The target is a YbaK/aminoacyl-tRNA synthetase-associated domain-containing protein from Euryarchaeota, and the binder is a 63-residue minibinder.

Target sequence: MKNLKERVKNYDTEFIEFKEKVRTVKQAEELLGISSREIIKSLVMIGDEPILCIIPGNKSIDFKKLRKFCENIRLATEEEVLNMTGYKVGGVPPILDIKVLIDKRVMNKEYVYGGGGNEHALLKIKPQDIVKINRNIEIVNIAK

Starting binder sequence: MLKEILEIFKKNLKEFVENFKEEIKKAGGNPTKKELFKIFKDDLYDFKQSFVQDVNEEFGYSI

Structure prediction before any mutation:
Amino acid sequence: MKNLKERVKNYDTEFIEFKEKVRTVKQAEELLGISSREIIKSLVMIGDEPILCIIPGNKSIDFKKLRKFCENIRLATEEEVLNMTGYKVGGVPPILDIKVLIDKRVMNKEYVYGGGGNEHALLKIKPQDIVKINRNIEIVNIAK
Amino acid sequence: MLKEILEIFKKNLKEFVENFKEEIKKAGGNPTKKELFKIFKDDLYDFKQSFVQDVNEEFGYSI
Repeated sequence: MKNLKERVKNYDTEFIEFKEKVRTVKQAEELLGISSREIIKSLVMIGDEPILCIIPGNKSIDFKKLRKFCENIRLATEEEVLNMTGYKVGGVPPILDIKVLIDKRVMNKEYVYGGGGNEHALLKIKPQDIVKINRNIEIVNIAK
Repeated sequence: MLKEILEIFKKNLKEFVENFKEEIKKAGGNPTKKELFKIFKDDLYDFKQSFVQDVNEEFGYSI
């Protein structure tokens, strides 16, 4: 199984490490000095199968829109995230081997900052490369 | 903490009411009993998930 750094090594990416925990959009804004609009959330859902939802940091999942993809879809627990992805919450990268739904508004940015594999790292990456690297990804409207 | 939790609850409740109103309007203002209960059930489910999402954002994680 390829690790995250191996999967992104040939793309225009940067891992940014911190002594502090960076688990939330607010923490990322403070540590990087950037807008939440440049940050993405990697939110793991449980439906018929695990689904990674990627949305802009200044938005929230619209569960009414999300239910169109699977009825009774819900947020995974911290334990479920770890067991299904191998990453702890607060460190889930925008690149996984599960189904991915990425909100169309993420695609409007040149670079975004997301989870970097642990709660002390962020990954700077182009949205287009998120789409290229993930094996099962769809651009959708799931945020509000 | 109480202030933030109350604000999260108020925000989600406002959205619940707005969504509920909009769905009743889409049913022509006269949903059947079955339709009404389905709308309520779905909106309540969405409310719960949105509340959990917002609490996680404020006090836990969102990346």

The site runs from the target's Arg23, Thr24 and Val25, past Lys41, to Phe63, Lys64, Arg67 and the loop from Asn72 to Leu75. The binder covers it mainly with its second helix and C-terminal tail. All structures and binding changes here are computer predictions, not laboratory measurements. Each variant makes substitutions in the current lead, the best binder so far.

## Variant 1: position 57

The binder's Glu57 forms a salt bridge with the target's Lys41. What follows from changing Glu57 to Tyr?

Result: Predicted binding is far weaker, and no reliable bound arrangement emerges. Tyrosine is bulky and uncharged, so it probably cannot replace the carboxylate beside the lysine.

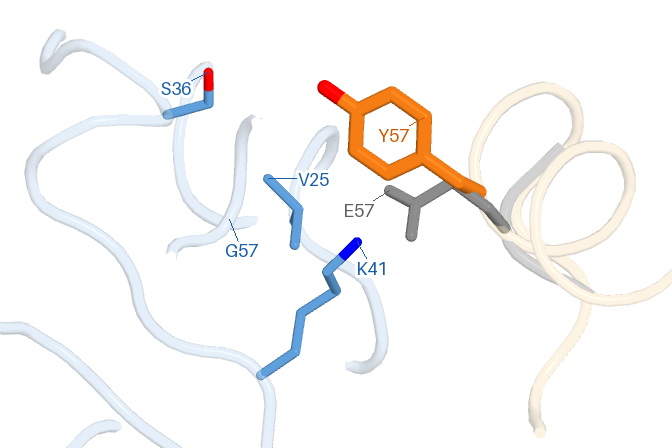
Glu57 to Tyr near the target's Val25 and Lys41, with the old side chain gray, the new one orange and target residues blue. Throughout, dashed lines are the polar contacts of just the one model drawn; some don't hold up in repeat predictions, and the text doesn't count them.

## Variant 2: position 63

The binder's terminal Ile63 rests against the target's Arg23, Thr24, Val25 and Leu122, with backbone hydrogen bonds to Arg23 and Gly90. How does Ile63 to Phe fare?

Result: Predicted affinity increases, and this becomes the current lead. The ring gives up the target's Val25 and the Arg23 hydrogen bond but adds packing against Ile39, Gly90, Gly91, Gly114 and Gly115. Glycines leave backbone exposed, which likely suits a flat ring.

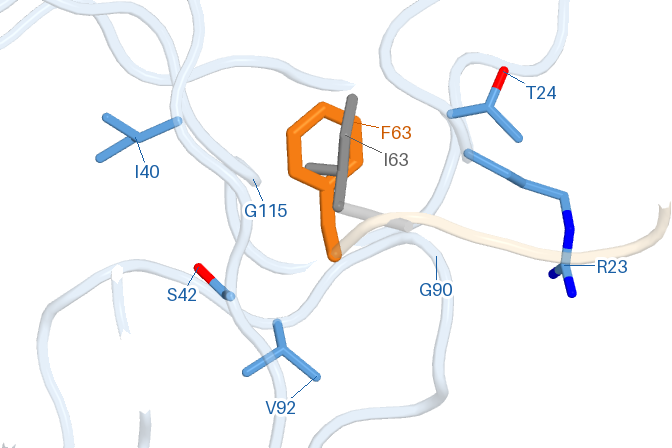
Ile63 to Phe among the target's Arg23, Thr24, Gly90 and Gly115.

## Variant 3: positions 52, 60 and 63

In the binder, Val52 contacts the target's Leu75, Gly60's backbone bonds to the target's Arg23, and Phe63 fills the glycine-lined pocket. What do Val52 to Ala, Gly60 to Ala and Phe63 to Tyr do together?

Result: The variant underperforms in silico. Ala52 and Ala60 only graze their partners, while Tyr63 bonds to the backbone of the target's Val22 but leaves Ile39 and Gly114. Any of the three could be responsible.

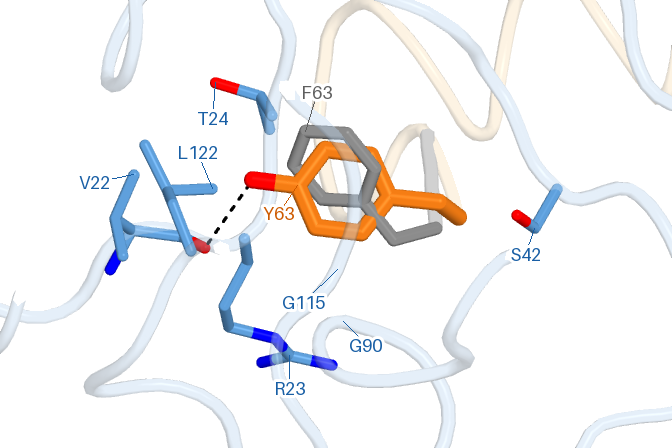
Phe63 to Tyr beside the target's Val22, Ser42 and Leu122.

## Variant 4: positions 11, 49 and 61

The binder's Lys11 brushes the target's Ser60. Gln49 meets the target's Phe63, Arg74 and Leu75 backbone, and Tyr61 its Glu78 and Val89. What about Lys11 to Tyr, Gln49 to Gly and Tyr61 to His?

Result: Predicted affinity decreases sharply. Tyr11 finds no lasting partner, Gly49 hardly reaches the target, and His61 keeps only the target's Val89. Losing the glutamine for helix-destabilizing glycine is a plausible cause, though it is not isolated.

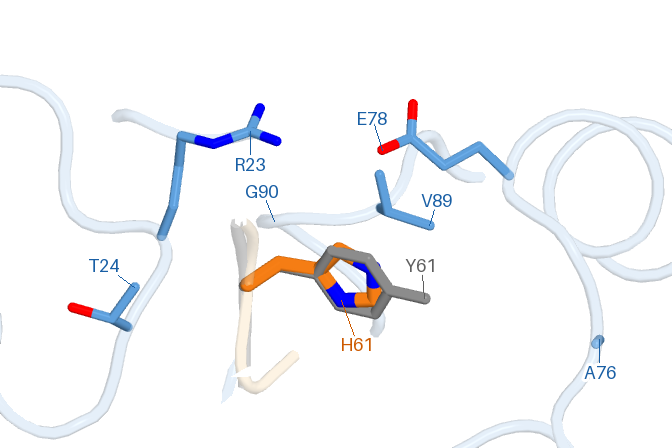
Tyr61 to His near the target's Glu78 and Val89.

## Variant 5: positions 52, 57 and 63

The binder's Val52, Glu57 and Phe63 engage the target's Leu75, Lys41 and pocket, respectively. How do Val52 to Gln, Glu57 to Asp and Phe63 to Ile compare?

Result: Predicted binding is weaker. Gln52 and Asp57 keep their partners, but Ile63 no longer packs against the target's Ile39, Gly90, Gly91 or Gly115. Reversing variant 2 probably contributes, although the other substitutions may matter too.

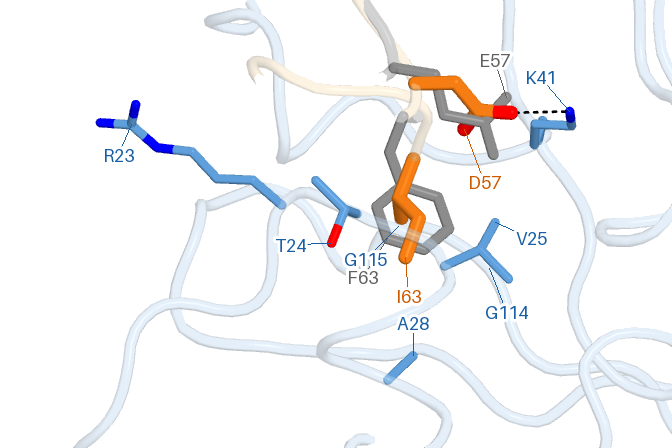
Phe63 to Ile and Glu57 to Asp, with the target's Arg23, Val25 and Lys41.

## Variant 6: position 23

Glu23, in the binder's first helix, pairs with the target's Lys64. Does Glu23 to Ile make a difference?

Result: Predicted affinity is about the same, and the current lead stays. Isoleucine only skims the lysine, suggesting that this salt bridge adds little overall.

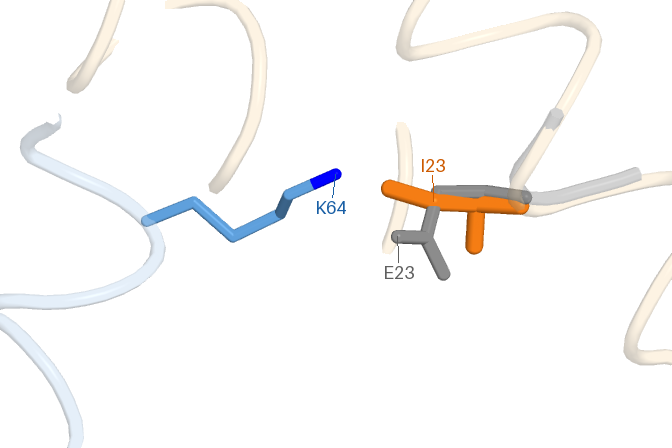
Glu23 to Ile opposite the target's Lys64.

## Variant 7: positions 45, 53 and 61

The binder's Tyr45 packs and hydrogen-bonds along the target's Asn72 and Ile73. Gln53 meets the target's Ser60, Phe63 and Ile61 backbone, and Tyr61 its Glu78 and Val89. What comes of Tyr45 to Gln, Gln53 to Glu and Tyr61 to Phe?

Result: The set is computed to be highly unfavorable, with no dependable placement of the binder. Glutamate lacks glutamine's hydrogen-bond donor, which might matter against target backbone, but the effects cannot be separated.

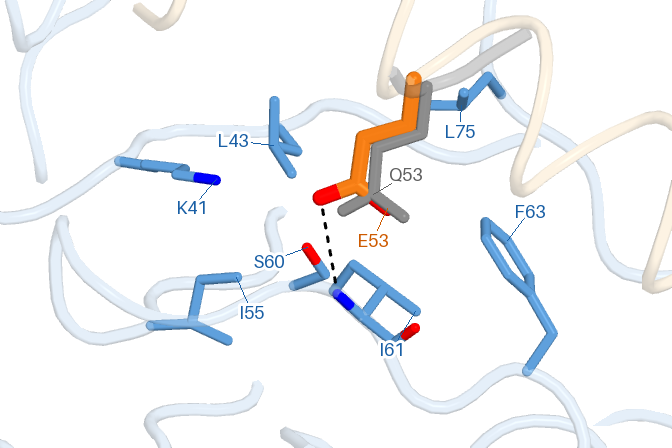
Gln53 to Glu near the target's Ser60, Ile61 and Phe63.

## Variant 8: position 50

Ser50, in the binder's second helix, lightly touches the target's Phe63 and Lys144. What is the effect of Ser50 to Ala?

Result: Predicted affinity decreases, even though alanine now packs against the target's Phe63. The contacts do not explain the loss.

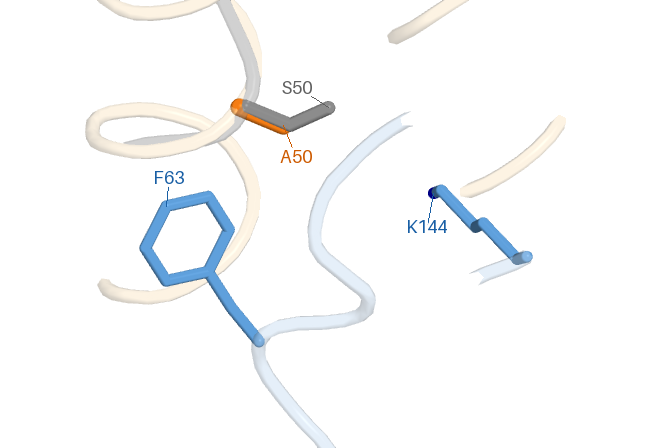
Ser50 to Ala beside the target's Phe63 and Lys144.

## Variant 9: position 42

The binder's Asp42 lies against the target's Arg67 and forms a salt bridge with it. How does Asp42 to Asn perform?

Result: Predicted binding is essentially unchanged, so the current lead stands. Asn42 still packs against the arginine and hydrogen-bonds to it through its own backbone. The charge seems dispensable, perhaps because the binder's Asp46 also pairs with that arginine.

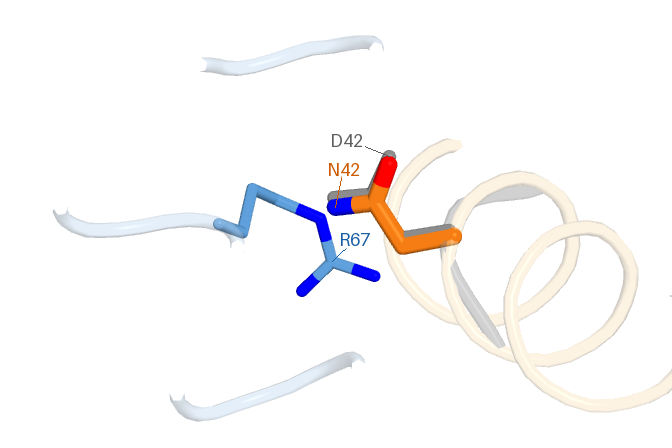
Asp42 to Asn next to the target's Arg67.

## Variant 10: position 63

The binder's Phe63 sits among the target's Ile39, Leu122 and pocket glycines. What happens with Phe63 to His?

Result: The variant underperforms badly in silico. His63 moves to the target's Leu43, Leu75 and Ala76, and the binder's Val52, Gly60 and Tyr61 lose contacts. A smaller, more polar ring apparently cannot hold the tail in the pocket.

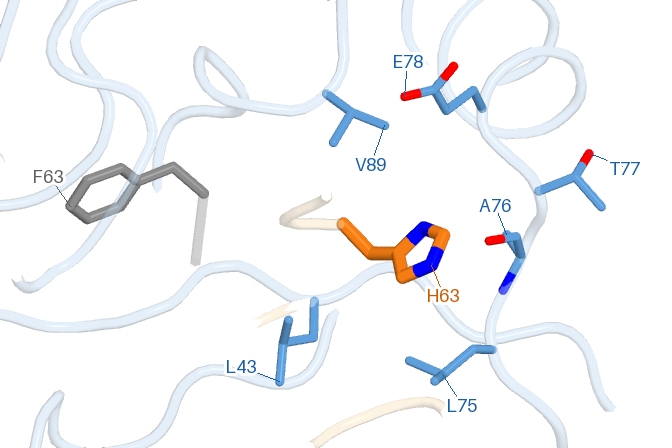
Phe63 to His near the target's Leu43, Leu75 and Ala76, with the old binder laid onto the new pose.

## Variant 11: position 11

Lys11, in the binder's first helix, makes only glancing contact with the target's Ser60. Does Lys11 to Arg matter?

Result: Predicted affinity holds about level, and the substitution is not kept. Arginine makes no persistent target contact, as fits a peripheral position.

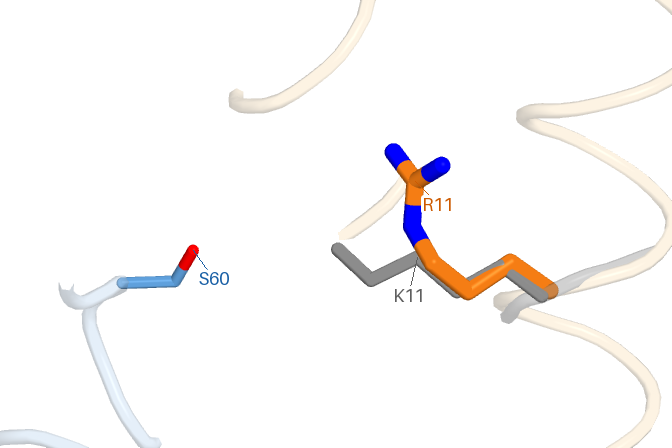
Lys11 to Arg near the target's Ser60.

## Variant 12: position 57

The binder's Glu57 offers its negative charge to the target's Lys41. How does Glu57 to Trp compare?

Result: Predicted binding is much weaker, and the binder cannot be placed with confidence. As with tyrosine, the likely problem is lost charge, added bulk or both.

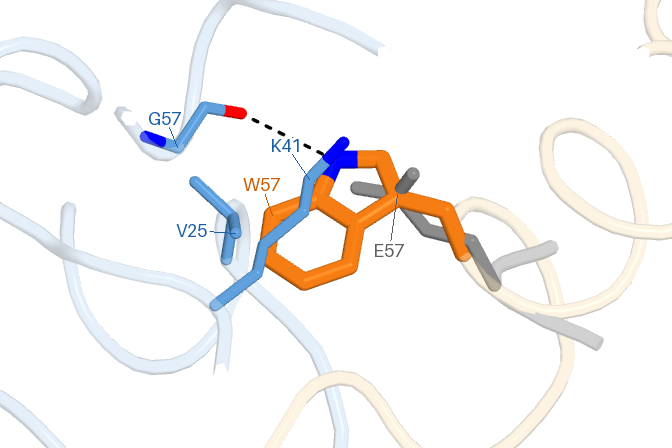
Glu57 to Trp by the target's Val25 and Lys41.

## Variant 13: position 50

The binder's Ser50 just reaches the target's Phe63 and Lys144. What does Ser50 to Leu do?

Result: The substitution is computed to be strongly unfavorable. Leucine brushes these residues and the target's Ser60 and Ile61 without packing firmly, and the binder's Tyr45 stops packing against the target's Asn72. Together with alanine, this suggests a preference for a small polar side chain.

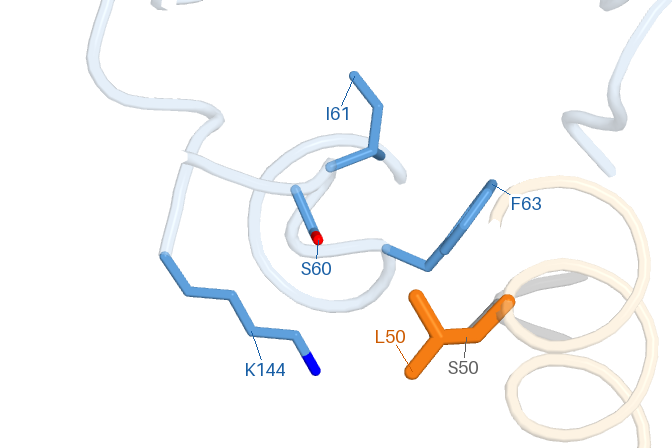
Ser50 to Leu among the target's Ser60, Ile61, Phe63 and Lys144.

## Variant 14: positions 45, 50 and 62

The binder's Tyr45 lines the target's Asn72 and Ile73, and Ser50 grazes the target's Phe63 and Lys144. Ser62 rests on the target's Thr24 and bonds to the backbone of Arg23, Val25 and Ser42. How do Tyr45 to Leu, Ser50 to Trp and Ser62 to Gln fare?

Result: Predicted affinity decreases greatly, and no trustworthy complex emerges. Crowding at either serine position is plausible, as is the loss of Tyr45's hydrogen bonds, but none is tested alone here.

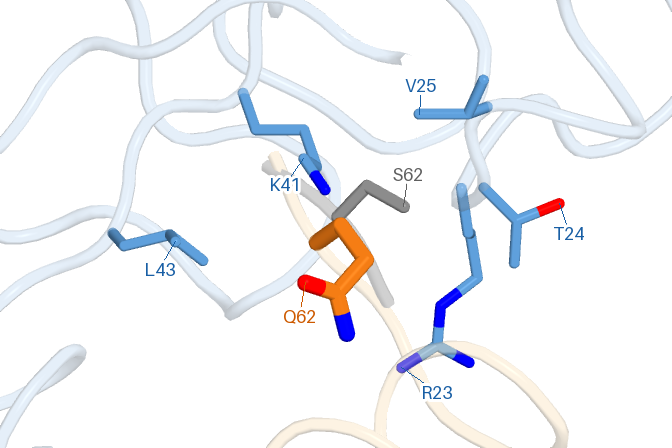
Ser62 to Gln beside the target's Arg23, Thr24 and Val25.

## Variant 15: position 45

The binder's Tyr45 packs against the target's Asn72 and Ile73 and bonds to the backbone of both. What follows from Tyr45 to His?

Result: The variant outperforms the current lead in silico and replaces it. His45 keeps the packing on the target's Asn72 and the bond to Ile73. A compact polar ring may fit this loop better, but the reduced contacts do not themselves explain the gain.

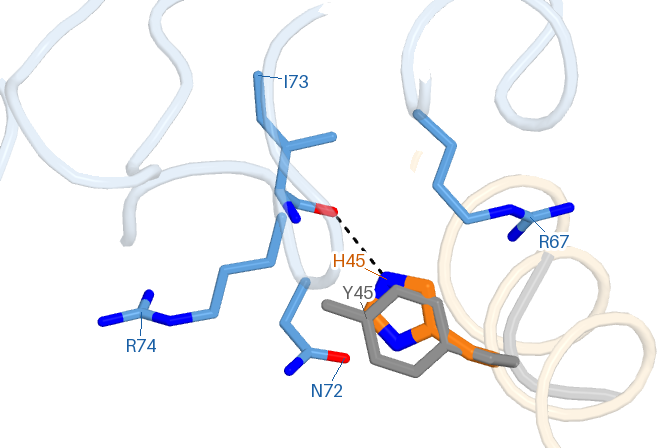
Tyr45 to His alongside the target's Asn72 and Ile73.

## Variant 16: position 23

The binder's Glu23 still pairs with the target's Lys64. What is the effect of Glu23 to Asp?

Result: Predicted binding is about as strong, leaving the current lead in place. The shorter acid keeps the salt bridge, and the binder's Asp42 regains one with the target's Arg67, lost in variant 15. Position 23 again appears tolerant.

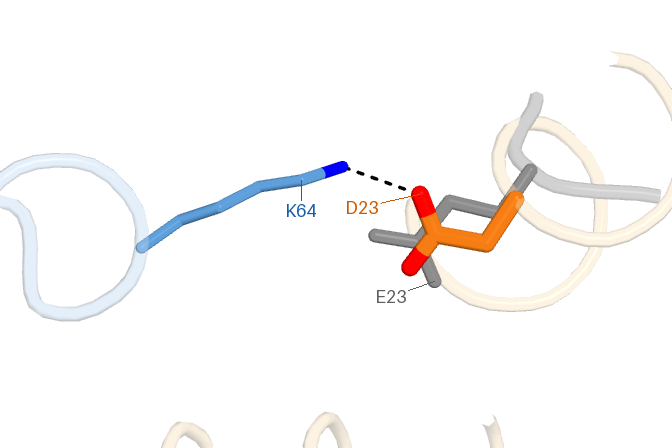
Glu23 to Asp facing the target's Lys64.

## Variant 17: positions 46, 57 and 61

The binder's Asp46 touches the target's Phe63 and pairs with Arg67. Glu57 pairs with the target's Lys41, and Tyr61 covers its Arg23, Glu78 and Val89. What about Asp46 to Met, Glu57 to Trp and Tyr61 to Phe?

Result: Predicted binding is far weaker. Met46 packs against the target's Phe63, Lys64 and Arg67, and Trp57 against its Val25 and Lys41, but both salt bridges vanish and Phe61 has no stable partner. Variant 12 suggests that Trp57 alone could account for this.

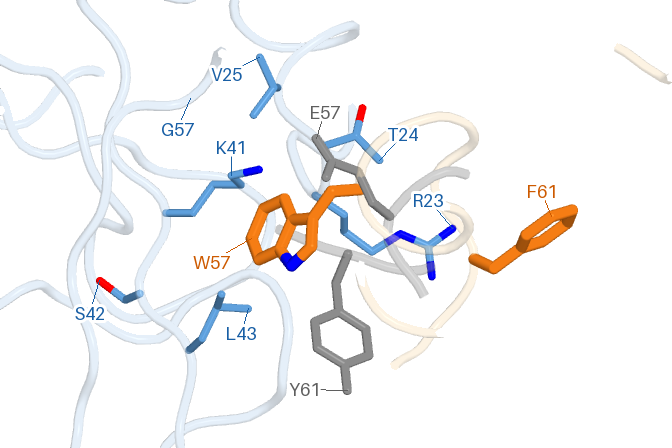
Glu57 to Trp and Tyr61 to Phe, with the target's Arg23, Val25 and Lys41.

## Variant 18: positions 23, 43 and 52

The binder's Glu23 pairs with the target's Lys64, Asp43 has no regular partner, and Val52 rests on the target's Leu75. How do Glu23 to Asp, Asp43 to Leu and Val52 to Ile perform?

Result: Predicted affinity increases, and all three are kept. Asp23 and Ile52 retain their partners, while Leu43 skims the target's Arg67, which gains packing from the binder's Asp46 and a salt bridge with Asp42. Asp23 alone made little difference, so the gain probably involves Leu43, Ile52 or both.

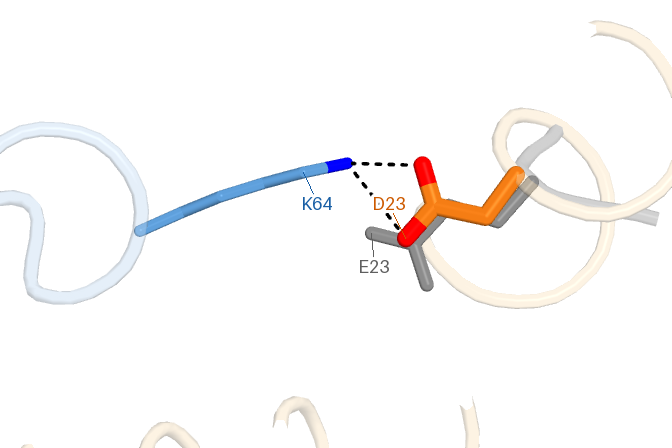
Glu23 to Asp near the target's Lys64.

## What the target wants

Variant 18 is the best design overall, with a confidently modelled interface and much stronger predicted binding than the start. It carries Asp23, Leu43, His45, Ile52 and Phe63.

Final binder sequence: MLKEILEIFKKNLKEFVENFKEDIKKAGGNPTKKELFKIFKDLLHDFKQSFIQDVNEEFGYSF

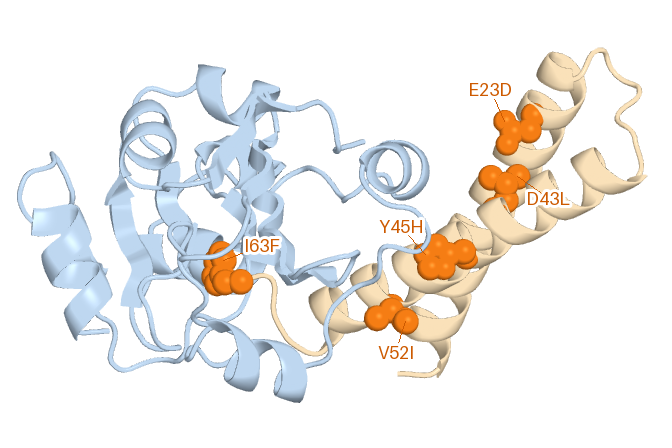
The final complex, with the target pale blue, the binder pale orange and side chains that differ from the start as orange spheres.

The predictions favor phenylalanine at binder position 63 for the glycine-lined pocket, an acid at 57 for the target's Lys41, histidine at 45 for the target's Asn72 and Ile73, and a small polar serine at 50.

The best design also has Ile52 on the target's Leu75, Asp46 paired with the target's Arg67, Gln49, Gln53 and Ser62 bonding to target backbone, and Tyr61 over the target's Glu78 and Val89. These positions changed only in combinations, so their individual importance is less certain. Binder positions 11, 23 and 42 tolerate the single substitutions tried.

The predictions argue against large aromatics at binder position 57, histidine at 63 and nonpolar side chains at 50.